The target is an NADPH-dependent ferric siderophore reductase from Gammaproteobacteria, an enzyme that helps release iron from siderophores.

Target sequence: MIRLFRSRELPGETQAPVIEQVRHELRMRRLRVKDRQQLTPNMIRIVLEGDDLKGFTSQSPDDHVKVFLPQVSGEPAKRDYTPRRFDAQNNELTLDFAVHDAGPATAWAMLAQPGDWIDIGGPRASQKISGDIRHWLLIGDETALPAIARRIEELGNDDQVTALVSIAEDGDQQTFSSRAVLDSHWLTRESSARTDAIIEHLNSLALPPQTFCWIAGESSMVRSVRQYLLNERGISKPWIKASGYWKEGHADSAEHNL

The site is a helix and its neighbouring loops, and the binder is a 125-residue nanobody.

Starting sequence: QVQLQESGGGLVQPGSSLRLSCAASGFDFKNYAMHWVRQAPGKGPEWVSIILQVIDYKNYATSVKGRFSISRDNPSKTLYLQMNSLRPEDSAVYYCARSNTLNLEIILKLPPAYRGQGTQVTVSS

Numbering runs sequentially along each chain, with no antibody scheme. All structures and outcomes come from comparing computed predictions, not from measurements.

Initially, the binder's CDR2 loop lies against target Gly103, Thr106, Ala107, Met110 and Leu111. Its CDR3 loop reaches target Val72, Trp108 and Leu111, while its framework Trp47 rests on target Val72 and Ser73. Each mutant is made from, and compared with, the best design so far, called the reference.

## Mutant 1: Tyr57 to Leu, Leu102 to Ala

With Tyr57 to Leu and Leu102 to Ala, predicted binding is greatly weakened. In the reference, binder Tyr57 covers target Gly103 and Ala107, and binder Leu102 sits among target Val72, Trp108 and Leu111. Smaller side chains probably bury less of this nonpolar surface, but the mutant cannot be placed reliably, and neither mutation can be blamed alone.

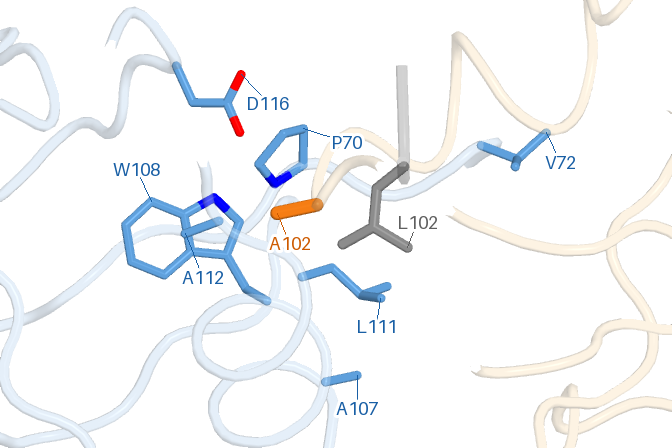
Leu102 to Ala near target Val72, Trp108 and Leu111, with the old side chain gray, the new one orange and target residues blue. Dashes in these pictures mark polar contacts in a single prediction; the text follows the consensus of the predictions, so the two can differ.

## Mutant 2: Ile107 to Asp

Binding after Ile107 to Asp is predicted to fall sharply. Binder Ile107 leans on target Val72, whereas the mutant finds no dependable orientation. A likely reason is the cost of stripping water from a carboxylate beside a valine.

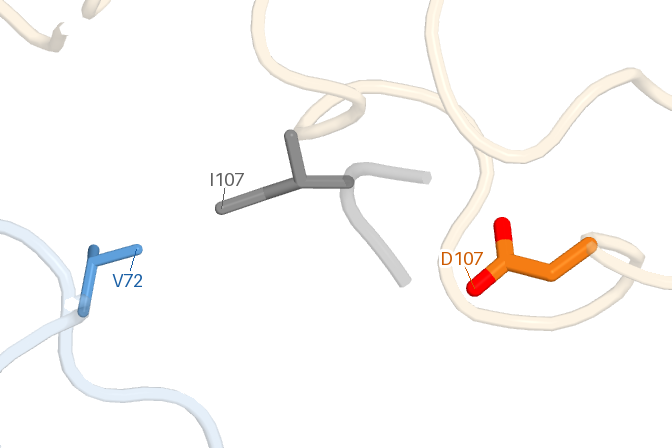
Ile107 to Asp beside target Val72, overlaid on the reference pose.

## Mutant 3: Tyr57 to Met, Leu102 to Ile

Following Tyr57 to Met and Leu102 to Ile, the modelled complex shows severely impaired binding, and its geometry is uncertain. Both replacements are hydrophobic, which suggests that shape matters too: a flat ring over target Gly103, leucine's branching beside target Trp108, or both.

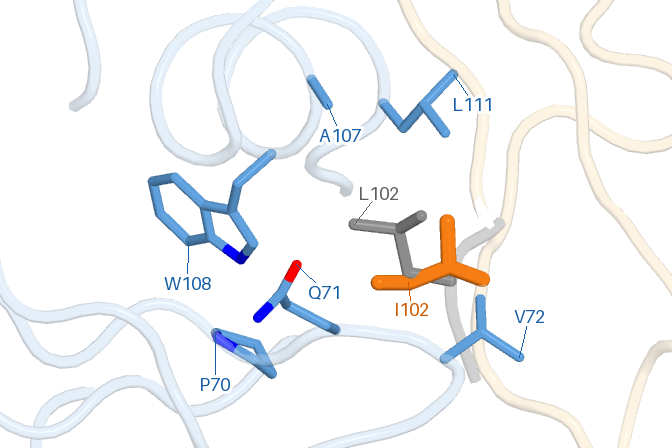
Leu102 to Ile near target Val72, Trp108 and Leu111, overlaid on the reference pose.

## Mutant 4: Ser99 to Ala

For Ser99 to Ala, the prediction is greatly improved binding, and this mutant becomes the reference. Neither residue at this CDR3 position touches the target consistently, so contacts do not explain the gain. Removing the hydroxyl may help the loop settle into a suitable shape.

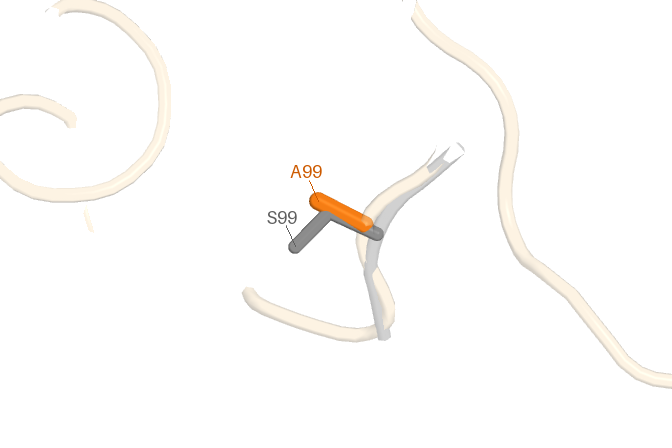
Ser99 to Ala, with no target residue near enough to draw.

## Mutant 5: Asn59 to Phe

Binding after Asn59 to Phe is expected to be much reduced. Binder Asn59 hydrogen-bonds to the backbone of target Ser73. A phenyl ring cannot do that and may crowd the loop, though the mutant has no trustworthy placement to confirm it.

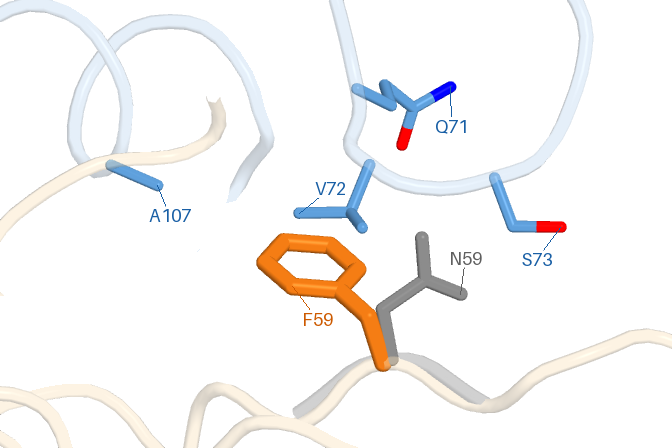
Asn59 to Phe near target Gln71, Val72 and Ser73, overlaid on the reference pose.

## Mutant 6: Leu104 to Pro

Following Leu104 to Pro, the complex shows far poorer predicted binding. Proline still touches target Val72, as leucine does, but binder Ile55 loses contact with target Ala102. Proline restricts the backbone, so it may reshape CDR3 and shift the binder.

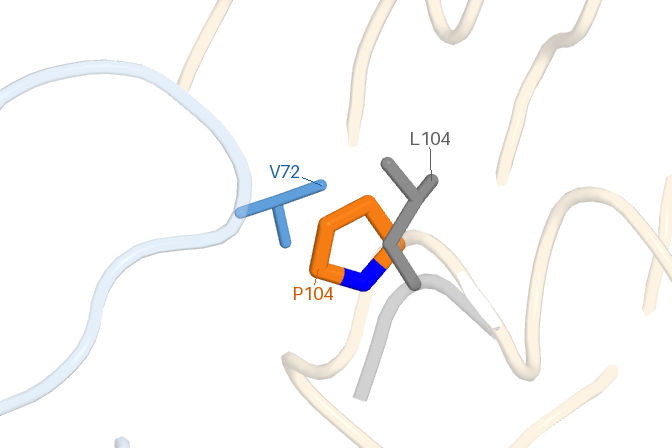
Leu104 to Pro beside target Val72.

## Mutant 7: Asp56 to Arg, Thr101 to Val

With Asp56 to Arg and Thr101 to Val, computed binding is greatly weakened, and no reliable arrangement emerges. Binder Asp56 only grazes target Ala102, as binder Thr101 does target Leu111. Such light contacts explain little; the charge reversal or lost hydroxyl might disturb the binder's loops.

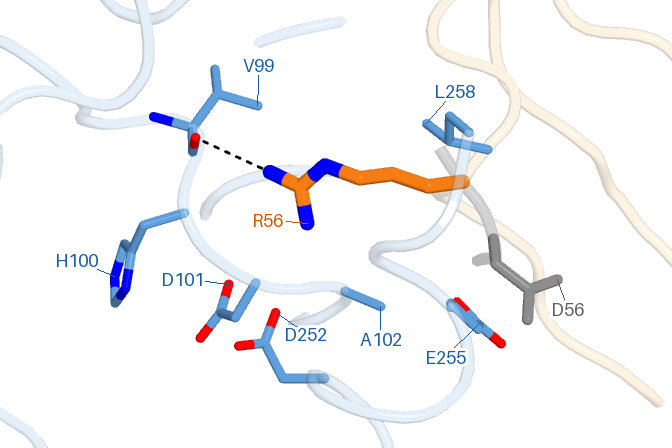
Asp56 to Arg near target His100, Asp101 and Ala102.

## Mutant 8: Gln53 to Ile

Binding after Gln53 to Ile drops steeply in the prediction. Binder Gln53 rests against target Met110, while isoleucine makes no lasting contact, and binder Tyr57 loses touch with target Ala102. The Met110 contact need not be the cause: a side chain branched close to the backbone may distort CDR2.

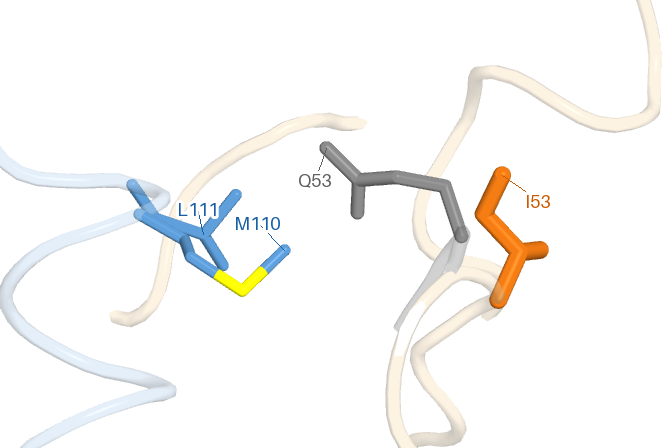
Gln53 to Ile near target Met110 and Leu111.

## Mutant 9: Leu52 to Ile, Gln53 to Gly

Following Leu52 to Ile and Gln53 to Gly, the modelled complex shows improved binding, and both mutations join Ala99 in the reference. Binder position 52 keeps target Ala107 and Leu111, both mutated positions give up target Met110, and binder Ile55 gains target Ala107. Glycine's flexibility may let CDR2 sit better on the helix, although the two effects cannot be separated.

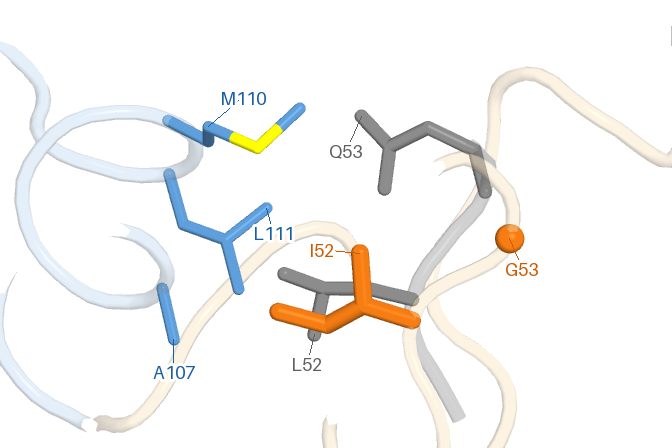
Leu52 to Ile and Gln53 to Gly near target Ala107, Met110 and Leu111.

## Mutant 10: Val54 to Lys, Ile106 to Lys

For Val54 to Lys and Ile106 to Lys, the prediction is improved binding, and both are carried forward. Binder Lys54 keeps valine's contact with target Met110, plausibly through its hydrocarbon stem. Binder Ile106 has no stable partner, but Lys106 forms a salt bridge with target Asp116. That pairing could explain the gain, though it is not tested alone.

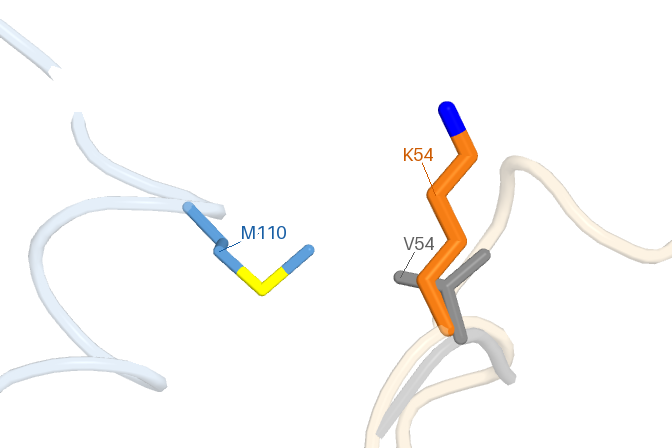
Val54 to Lys beside target Met110.

## Mutant 11: Leu102 to Phe

Binding after Leu102 to Phe is predicted to be reduced. The ring retains leucine's contacts with target Val72, Trp108 and Leu111 and adds target Gln71 and Ala107. Touching more is not necessarily fitting better, and phenylalanine may overfill this space.

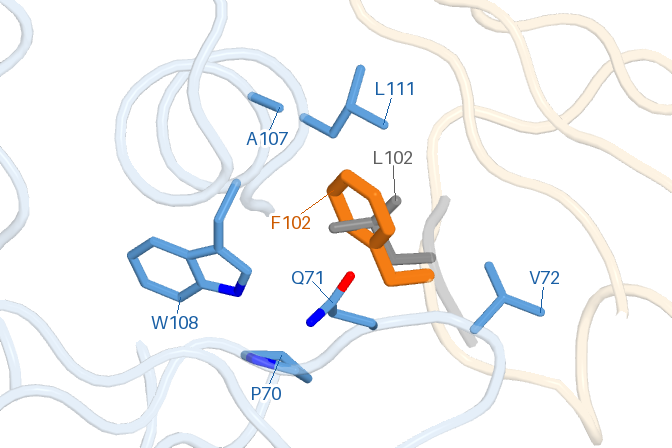
Leu102 to Phe among target Gln71, Val72, Ala107, Trp108 and Leu111.

## Mutant 12: Asn100 to Glu, Leu104 to Ile

Following Asn100 to Glu and Leu104 to Ile, computed binding is severely impaired. Binder position 100 keeps its contact with target Leu111 and its backbone hydrogen bond to target Gln113, and position 104 still meets target Val72. Elsewhere, binder Lys106 gains a hydrogen bond to target Gln113, but binder Trp47 and Ile107 lose target Ser73 and Val72, respectively. The pair may loosen the hold on that target loop.

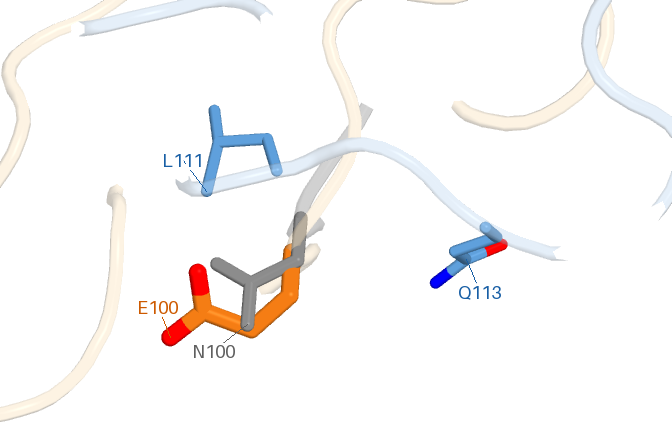
Asn100 to Glu near target Leu111 and Gln113.

## Mutant 13: Lys54 to Tyr, Tyr57 to Leu

With Lys54 to Tyr and Tyr57 to Leu, predicted binding is greatly weakened. Binder Lys54 lies on target Met110, and binder Tyr57 on target Gly103 and Ala107; their replacements cannot be located with confidence. Losing the ring at 57 again accompanies a large setback, but always alongside another mutation.

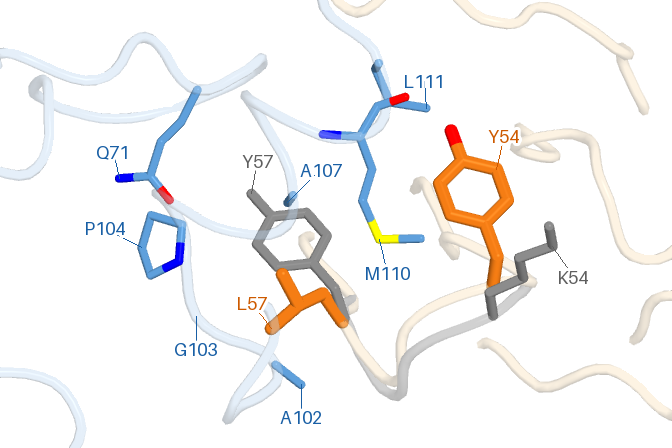
Lys54 to Tyr and Tyr57 to Leu near target Gly103, Ala107 and Met110, overlaid on the reference pose.

## Mutant 14: Ala33 to Ile, Ile52 to Tyr

Binding after Ala33 to Ile and Ile52 to Tyr is expected to be far weaker, with no well-defined complex. Binder Ala33 and Ile52 both touch target Leu111, and Ile52 also meets target Ala107. Enlarging both probably leaves too little room for the helix.

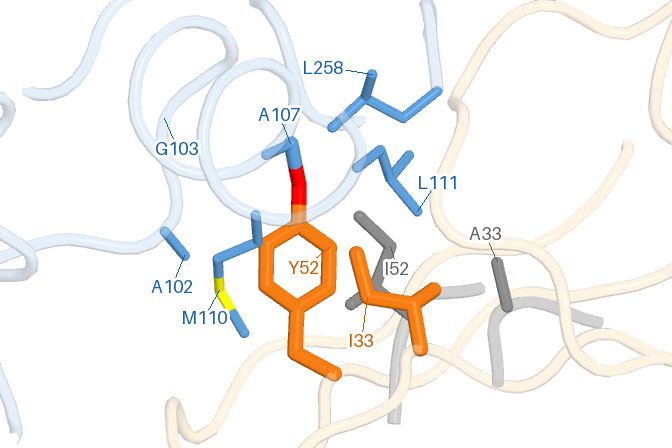
Ala33 to Ile and Ile52 to Tyr near target Ala107, Met110 and Leu111.

## What the predictions favor

The best design is mutant 10, predicted to bind far better than the start. It carries Leu52 to Ile, Gln53 to Gly, Val54 to Lys, Ser99 to Ala and Ile106 to Lys.

Final sequence: QVQLQESGGGLVQPGSSLRLSCAASGFDFKNYAMHWVRQAPGKGPEWVSIIIGKIDYKNYATSVKGRFSISRDNPSKTLYLQMNSLRPEDSAVYYCARANTLNLEKILKLPPAYRGQGTQVTVSS

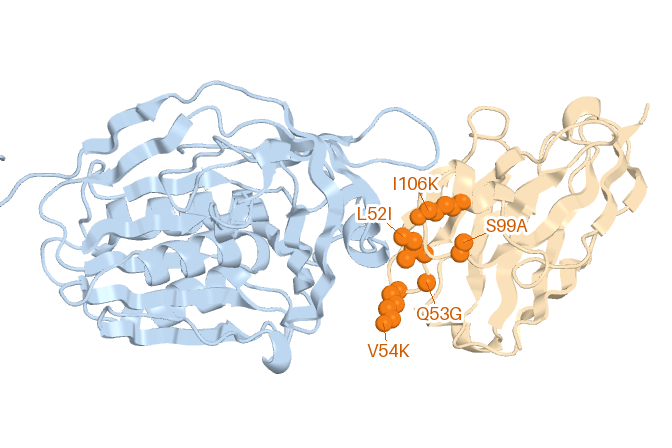
The final complex, with the target pale blue, the binder pale orange and side chains that differ from the start as orange spheres.

The predictions favor a closely fitted, largely nonpolar interface. Binder Ala33, Ile52, Ile55 and Tyr57 cover the target helix, binder Trp47, Leu104 and Ile107 gather around target Val72, and binder Leu102 bridges both patches. Polar partners complete it: binder Asn59 for the target Ser73 backbone, binder Asn100 for target Gln113, and binder Lys106 for target Asp116. Small residues also appear useful without touching the target, namely alanine at binder position 99 and, together with Ile52, glycine at 53.

On the binder, the predictions argue against a negative charge at 107, phenylalanine at 59 or 102, proline at 104 and isoleucine at 53. With less certainty, because the mutations come in pairs, they also discourage replacing Tyr57 or adding bulk at 33 and 52.